The target was the XylS/AraC-family transcriptional activator of the 4-hydroxyphenylacetate 3-monooxygenase operon from Enterobacteriaceae.

Target sequence: MEQLPGREHTLTLLAQAVFTLLLRNAKLDDHAASGMRGELKLFQRFNMLIESHFHQHWTVPDYANELHITESRLTDICRRFANRPPKRLIFDRQLREAKRLLLFSDNAVNNIAWQLGFKDPAYFARFFNRLVGCSPSAYRAKKVPVT

Starting nanobody (VHH), numbered sequentially along the chain: EVQLVESGGGVVQPGGSLRLSCAASGFEFHLLDMHWVRQAPGKGPEWVSSIDGILDTILYADSVKGRFTISRDNSKNTLYLQMNSLRPEDTALYYCARTRPEILTFSRDLSYLDYSSQGTLVTVSS

Co-folded model of the target and the binder:
């Protein structure tokens, strides 16, 4: 997809300048010795990564590698700030999106599975049933509200 | 292509230990239930242990509880069976297997398995 060069280029440079300033401020926050809690910052970054990658089926090691920490440390952080393992936080986000698409769209269950990154719809059906206690089709048929 | 390749078998004296490994490829390992099955000479297959990919629930056959430990490492797509306090009756061909993806429940039923490794012989003798 090709974009018009003049305005798009200028907007790109401005966005890069803003992004650079934000990264410098984040780097200063990472180096601040004033009492910033580094583990809370890592937990927040983990949640942002989940939002960006939940449909790509990243596993806990993938997230830990991106955060440049061990899986064990990520587990300790998630238990401290969310009282649950990182695997459950990842699955909860995938599940919330699955429920939203089942209740608020007419998309076929197989298409929802593919939209969420499952290579085989049978994996999605297993995933959903194991976490919710019923099949995706049964969940949609009951129109159970997501709270 | 789905592949399961086991290793770690051998001969060991009673009371000894072995660790079996099962390397998986060709499927989303972290989402599927994995199992260890054994078959003693002249007998049918016997379920040993299972681990759930979603909830991390683990089950053991009564005959191995407290002695065997199943685990998985999703970064390496590898299933393990740590076998401690081995007894002569543990002598068998050990293989790993997965549940067919369309089976929704976590089950020890061997008829639900679709792929297995070829097996590695574990012999426990004096």
């Amino acid at each position: 997809m090709e974009q018009l060069p003049g305005r798009e280029h200028t907007l790109t440079l401005l966005a890069q300048a803003v992004f650079t300033l934000l990264l410098r401020n984040a780097k200063l926050d990472d180096h601040a010795a004033s009492g910033m809690r580094g583990e809370l910052k890592l937990f927040q970054r983990f949640n942002m990564l989940i939002e960006s990658h939940f449909h790509q089926h990243w596993t806990v090691p993938d997230y830990a590698n991106e955060l440049h920490i061990t899986e064990s440390r990520l587990t300790d952080i998630c238990r401290r700030f969310a009282n649950r393992p990182p695997k459950r936080l990842i699955f909860d986000r995938q599940l919330r999106e699955a429920k939203r698409l089942l209740l608020f769209s007419d998309n076929a269950v197989n298409n929802i599975a593919w939209q969420l990154g499952f290579k085989d719809p049978a994996y999605f059906a297993r995933f959903f049933n194991r976490l919710v206690g019923c099949s995706p089709s049964a969940y949609r048929a009951k129109k159970v509200p997501v709270t | 292509e789905v592949q399961l390749v086991e290793s770690g078998g051998g001969v060991v004296q009673p009371g000894g230990s072995l660790r079996l490994s099962c390397a998986a490829s060709g499927f989303e390992f972290h989402l599927l239930d994995m199992h260890w099955v054994r078959q003693a000479p002249g007998k049918g297959p016997e379920w040993v242990s299972s681990i759930d990919g979603i909830l991390d629930t683990i089950l053991y056959a009564d005959s191995v509880k407290g002695r065997f430990t199943i685990s998985r490492d999703n970064s390496k797509n590898t299933l393990y069976l740590q076998m401690n306090s081995l007894r002569p009756e543990d002598t068998a061909l050990y293989y790993c297997a997965r549940t067919r993806p369309e089976i929704l429940t976590f089950s020890r039923d061997l008829s639900y398995l679709d792929y297995s490794s070829q097996g590695t012989l574990v012999t426990v003798s004096s």

All structures were predicted, and the binding outcomes were computed from them rather than measured.

## Candidate 1: Glu102→Asp

The binder mutation Glu102→Asp was expected to leave binding as it was in the template, the best design so far and at this stage the starting nanobody. Glu102, in the third complementarity-determining region (CDR3), only grazed the target's Ala122. The shorter aspartate kept both the charge and this marginal contact, and it was not adopted.

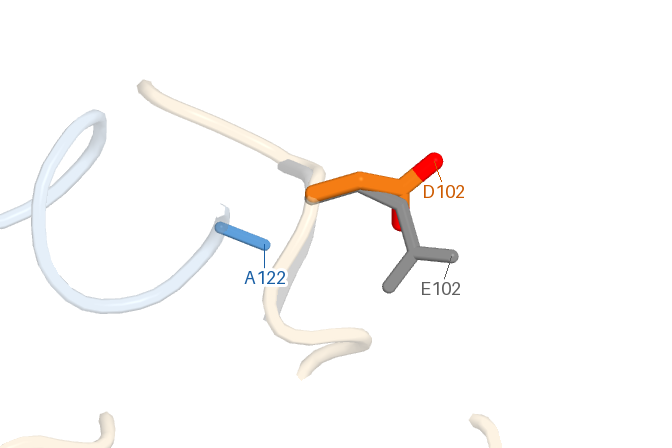
Glu102→Asp beside target Ala122, with the old side chain in gray, the new one in orange and the target residue in blue. In every panel, a dashed line is a polar contact in that particular model; a bond that most other predictions lack is treated as absent in the text.

## Candidate 2: Leu104→Pro

Introduced into the template, Leu104→Pro produced no net change in predicted binding. This CDR3 leucine lay against the target's Ala125, Arg126 and Asn129, while its backbone formed a hydrogen bond with Arg130. Proline preserved that bond but packed only against Asn129, which suggested that the leucine's wider contact contributed little. The template was retained.

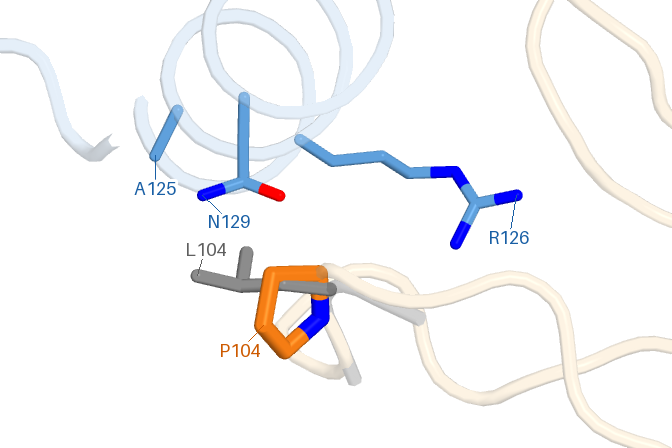
Leu104→Pro with target Ala125, Arg126 and Asn129.

## Candidate 3: Leu104→Asp

For Leu104→Asp, the prediction was that binding held. Aspartate stayed against the target's Arg126 and Asn129 but lost the Ala125 contact and the backbone hydrogen bond to Arg130. Elsewhere, binder Asp56 gained packing against target Lys87. Position 104 apparently did not require a hydrophobic side chain, but with no advantage to the mutation, leucine remained.

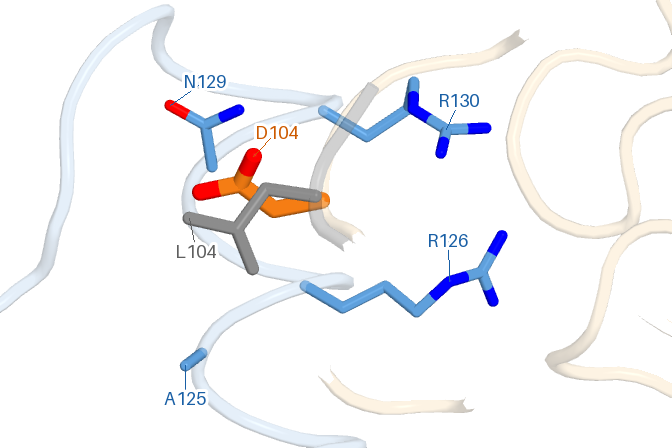
Leu104→Asp with target Ala125, Arg126, Asn129 and Arg130.

## Candidate 4: Arg100→Asn

Arg100→Asn left modelled binding essentially unchanged. The CDR3 arginine had only a glancing contact with the target's Arg126, and asparagine made no consistent contact at all. Removing a positive charge near a target arginine can relieve repulsion, but this side chain was probably too peripheral for that to matter. The mutation was set aside.

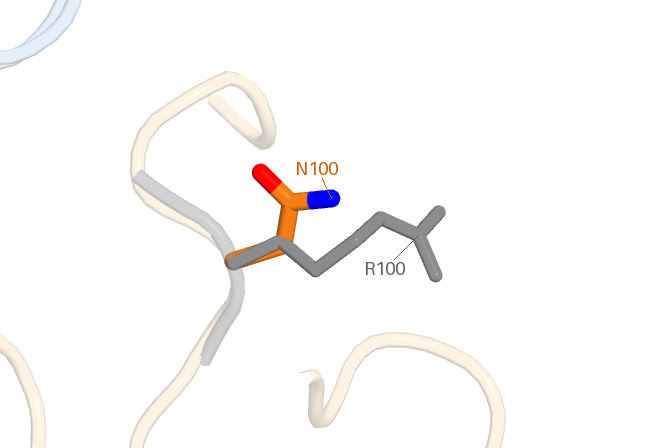
Arg100→Asn, with no target residue near enough to be drawn.

## Candidate 5: Phe106→Asp

Phe106→Asp was expected to make little difference to binding. At this CDR3 position, phenylalanine and aspartate alike only brushed the target's Arg130, and the new carboxylate formed no salt bridge with it. Binder Leu32 also lost its packing against target Arg126, without evident net cost. The template stayed the same.

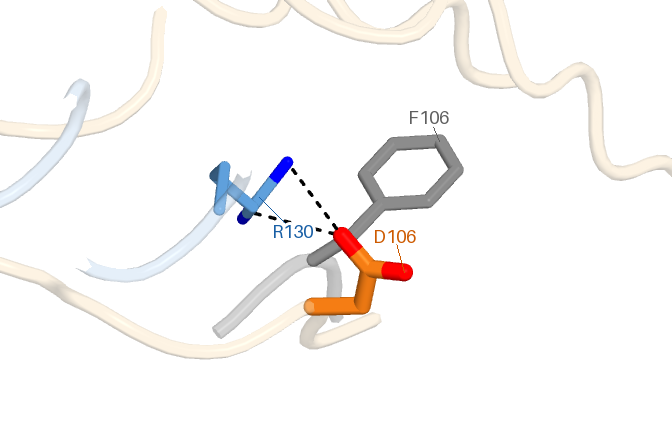
Phe106→Asp beside target Arg130.

## Candidate 6: Ile103→Leu

Placed in the template, Ile103→Leu produced neither a gain nor a loss in computed binding. This CDR3 residue was hydrogen-bonded to the target's Arg126 through its backbone, an interaction that survived the exchange of one aliphatic isomer for another. Binder Asp56 again came to rest against target Lys87, to no apparent benefit, and isoleucine was kept.

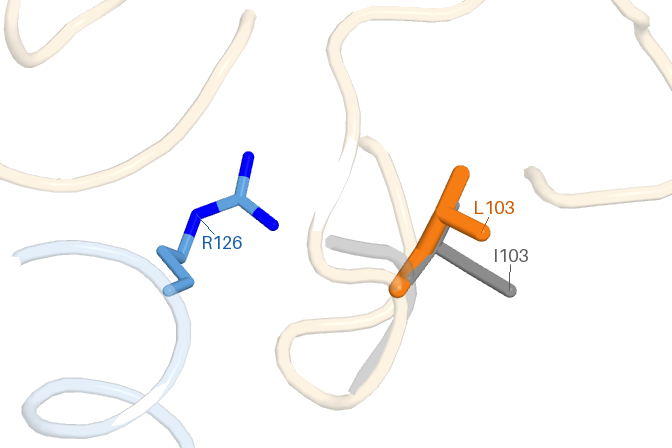
Ile103→Leu beside target Arg126.

## Candidate 7: Leu32→His

With Leu32→His, predicted binding worsened. Leu32, in CDR1, lay against both Tyr123 and Arg126 of the target, whereas histidine retained only Tyr123. The losses extended to other binder residues: Leu31 parted from target Phe91, Ser75 from target Pro61, and Asp33 lost its salt bridge to target Arg126. The rigid, polar ring seemed to fit poorly enough to displace its surroundings, and the candidate was discarded.

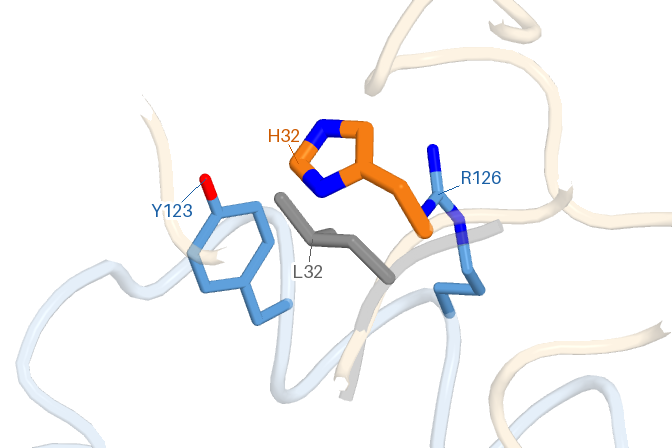
Leu32→His with target Tyr123 and Arg126.

## Candidate 8: Asp33→Asn

Asp33→Asn greatly weakened predicted binding and was not carried forward. In the template, this CDR1 aspartate formed salt bridges with the target's Arg126 and Arg130. The mutant could not be placed reliably on the target, so its contacts were unknown. Because asparagine is similar in size to aspartate but neutral, the lost negative charge was the most plausible cause.

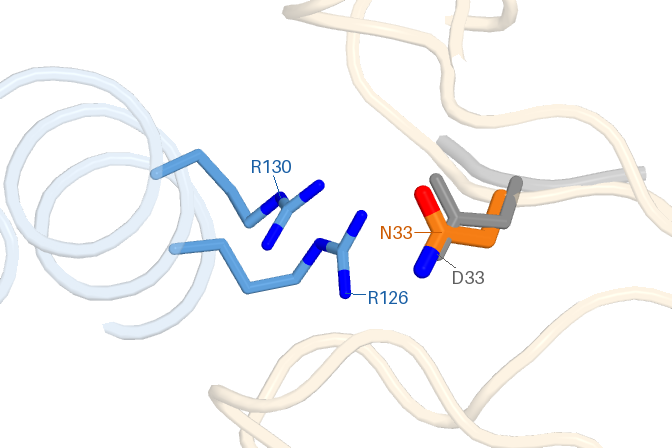
Asp33→Asn with target Arg126 and Arg130.

## Candidate 9: Leu32→Lys

Leu32→Lys was expected to weaken binding severely. Leucine had rested against the target's Tyr123 and Arg126, but with lysine no dependable bound arrangement emerged. A positive charge beside target Arg126 would probably be repelled, and it might also compete for the binder's neighbouring Asp33. The template was left as it was.

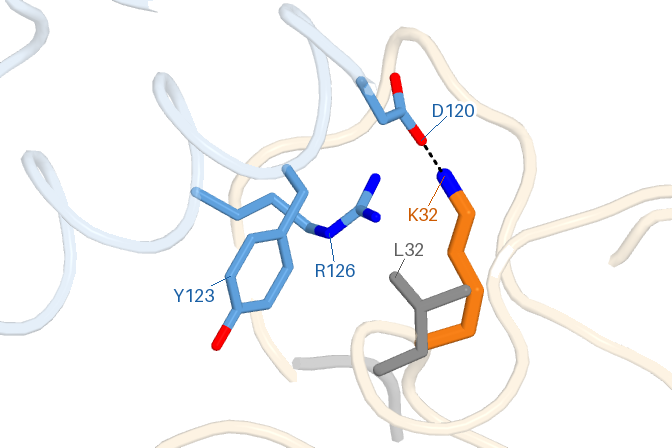
Leu32→Lys with target Asp120, Tyr123 and Arg126.

## Candidate 10: Glu28→Met

Introduced into the template, Glu28→Met produced a gain in predicted binding. The CDR1 glutamate had formed a hydrogen bond with the target's His57 and leaned on Tyr123. Methionine instead settled against target His57, Phe118, Lys119 and Tyr123, and added a backbone hydrogen bond to Tyr123. Target His57 found a new partner in binder His30, which both packed against it and hydrogen-bonded to it. A flexible, nonpolar side chain appeared to suit this largely aromatic patch better than a carboxylate, which is costly to bury. This candidate became the template.

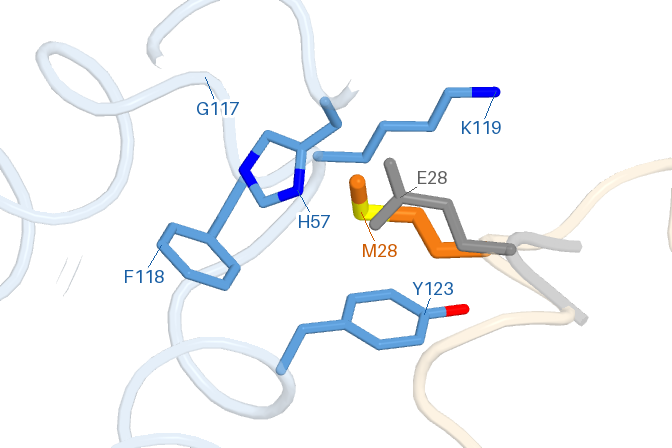
Glu28→Met with target His57, Gly117, Phe118, Lys119 and Tyr123.

## Candidate 11: Leu104→Asp

When Leu104→Asp was made in the Met28 template, computed binding held steady. Aspartate reproduced the leucine's packing against the target's Arg126 and Asn129 and its backbone hydrogen bond to Arg130, and it added a hydrogen bond to Asn129. That bond may merely have replaced one with water. Leucine was again retained.

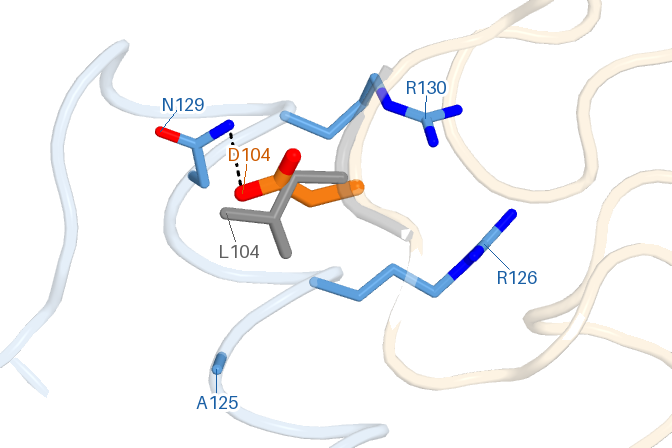
Leu104→Asp among target Ala125, Arg126, Asn129 and Arg130.

## Candidate 12: Glu102→Asp

Glu102→Asp left the predicted binding of the Met28 template about the same. As before, either acid only skimmed the target's Ala122, consistent with a position at the rim of the interface where side-chain length mattered little. The mutation was not kept.

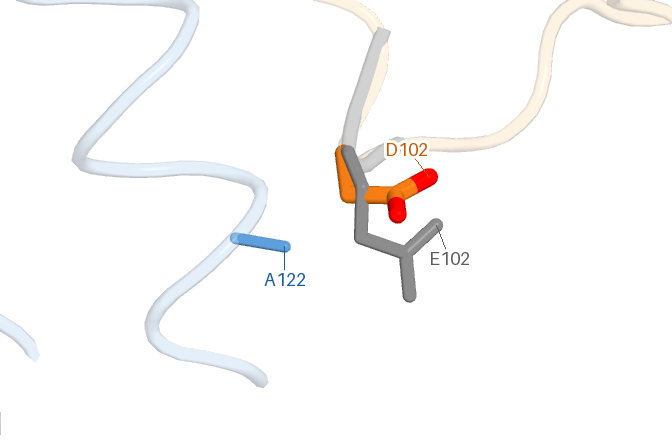
Glu102→Asp next to target Ala122.

## Candidate 13: Phe27→Met

Phe27→Met was expected to improve binding. At this CDR1 position, both residues made only faint contact with the target's Tyr123, and the one change elsewhere was that binder Leu32 no longer packed against target Arg126. The contacts therefore did not explain the result. The candidate, carrying Met27 and Met28, became the template.

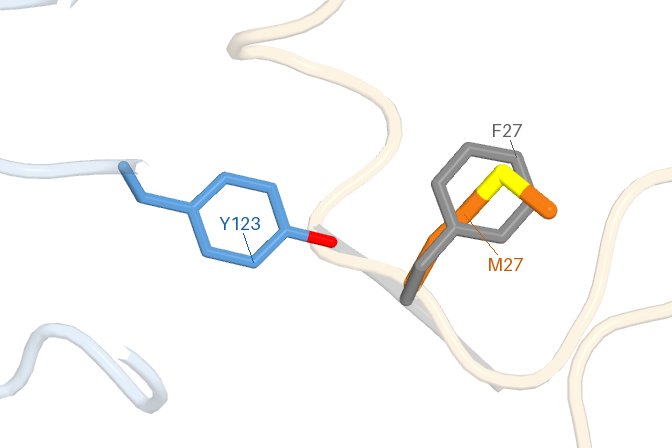
Phe27→Met beside target Tyr123.

## Candidate 14: Leu55→Gly

Made in this template, Leu55→Gly produced a large loss in modelled binding. The CDR2 leucine had lain against the target's Arg130, and the glycine variant yielded no trustworthy model of the complex. Deleting the side chain presumably removed nonpolar cover from the arginine. Glycine may also have loosened a loop that carried other contacting binder residues, including Asp52 and Ile54. Leucine was kept.

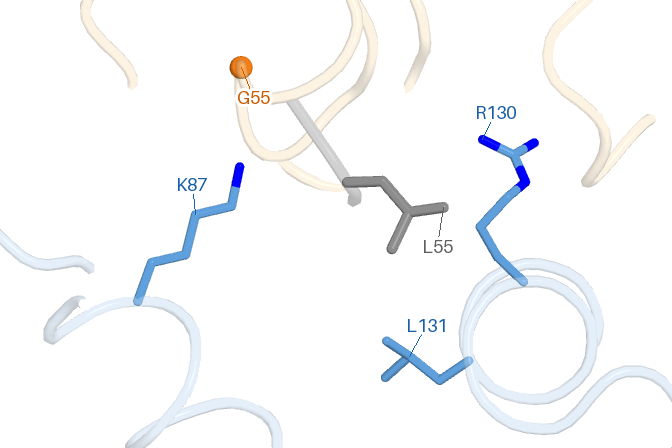
Leu55→Gly laid onto the earlier design's pose, with target Lys87, Arg130 and Leu131.

## Candidate 15: Leu32→Asp

In the case of Leu32→Asp, predicted binding improved. In this template, leucine packed only against the target's Tyr123. Aspartate kept that contact, hydrogen-bonded to the same tyrosine and formed a salt bridge with target Arg126. In addition, binder Ile54 gained packing against target Arg126, and binder Arg98 a hydrogen bond to target Tyr123. Taken with the histidine and lysine results, this suggested a site that tolerated leucine, disfavoured a rigid ring or a positive charge, and preferred a small acid. The mutation was adopted.

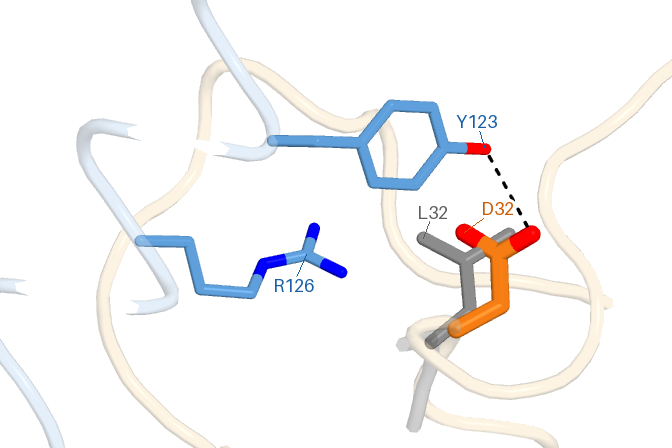
Leu32→Asp with target Tyr123 and Arg126.

## The final design and the target's preferences

The best design combined Phe27→Met, Glu28→Met and Leu32→Asp. It was predicted to bind far better than the starting nanobody, and its interface was modelled with confidence.

Final sequence: EVQLVESGGGVVQPGGSLRLSCAASGMMFHLDDMHWVRQAPGKGPEWVSSIDGILDTILYADSVKGRFTISRDNSKNTLYLQMNSLRPEDTALYYCARTRPEILTFSRDLSYLDYSSQGTLVTVSS

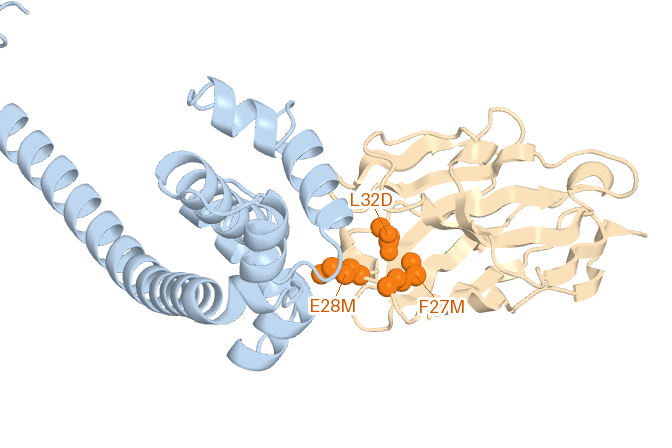
The final complex, with the target in pale blue, the binder in pale orange and the mutated side chains Met27, Met28 and Asp32 as orange spheres.

The predictions favoured a binder that met the target's basic residues with well-placed acids. In the final model, binder Asp32 paired with target Arg126, binder Asp33 and Asp52 with target Arg130, and binder Asp56 with target Lys87. They also favoured nonpolar side chains over the adjoining surface: binder Met28 against target His57, Phe118 and Tyr123, and binder Leu55 against target Arg130. Binder Leu31 and Ile54 covered the aromatic region around target Phe91, although, like Asp52 and Asp56, they were never mutated and their importance was inferred from contacts alone. Methionine was preferred to phenylalanine at binder position 27 for reasons that remained unclear.

CDR3 engaged the target's Arg126 and Arg130 largely through its backbone, and the mutations tried there, added acids included, made little predicted difference. Negative charge thus seemed useful where it could form a salt bridge. The binder changes that the predictions argued against were histidine or especially lysine at position 32, loss of the charge at position 33, and removal of the side chain at position 55.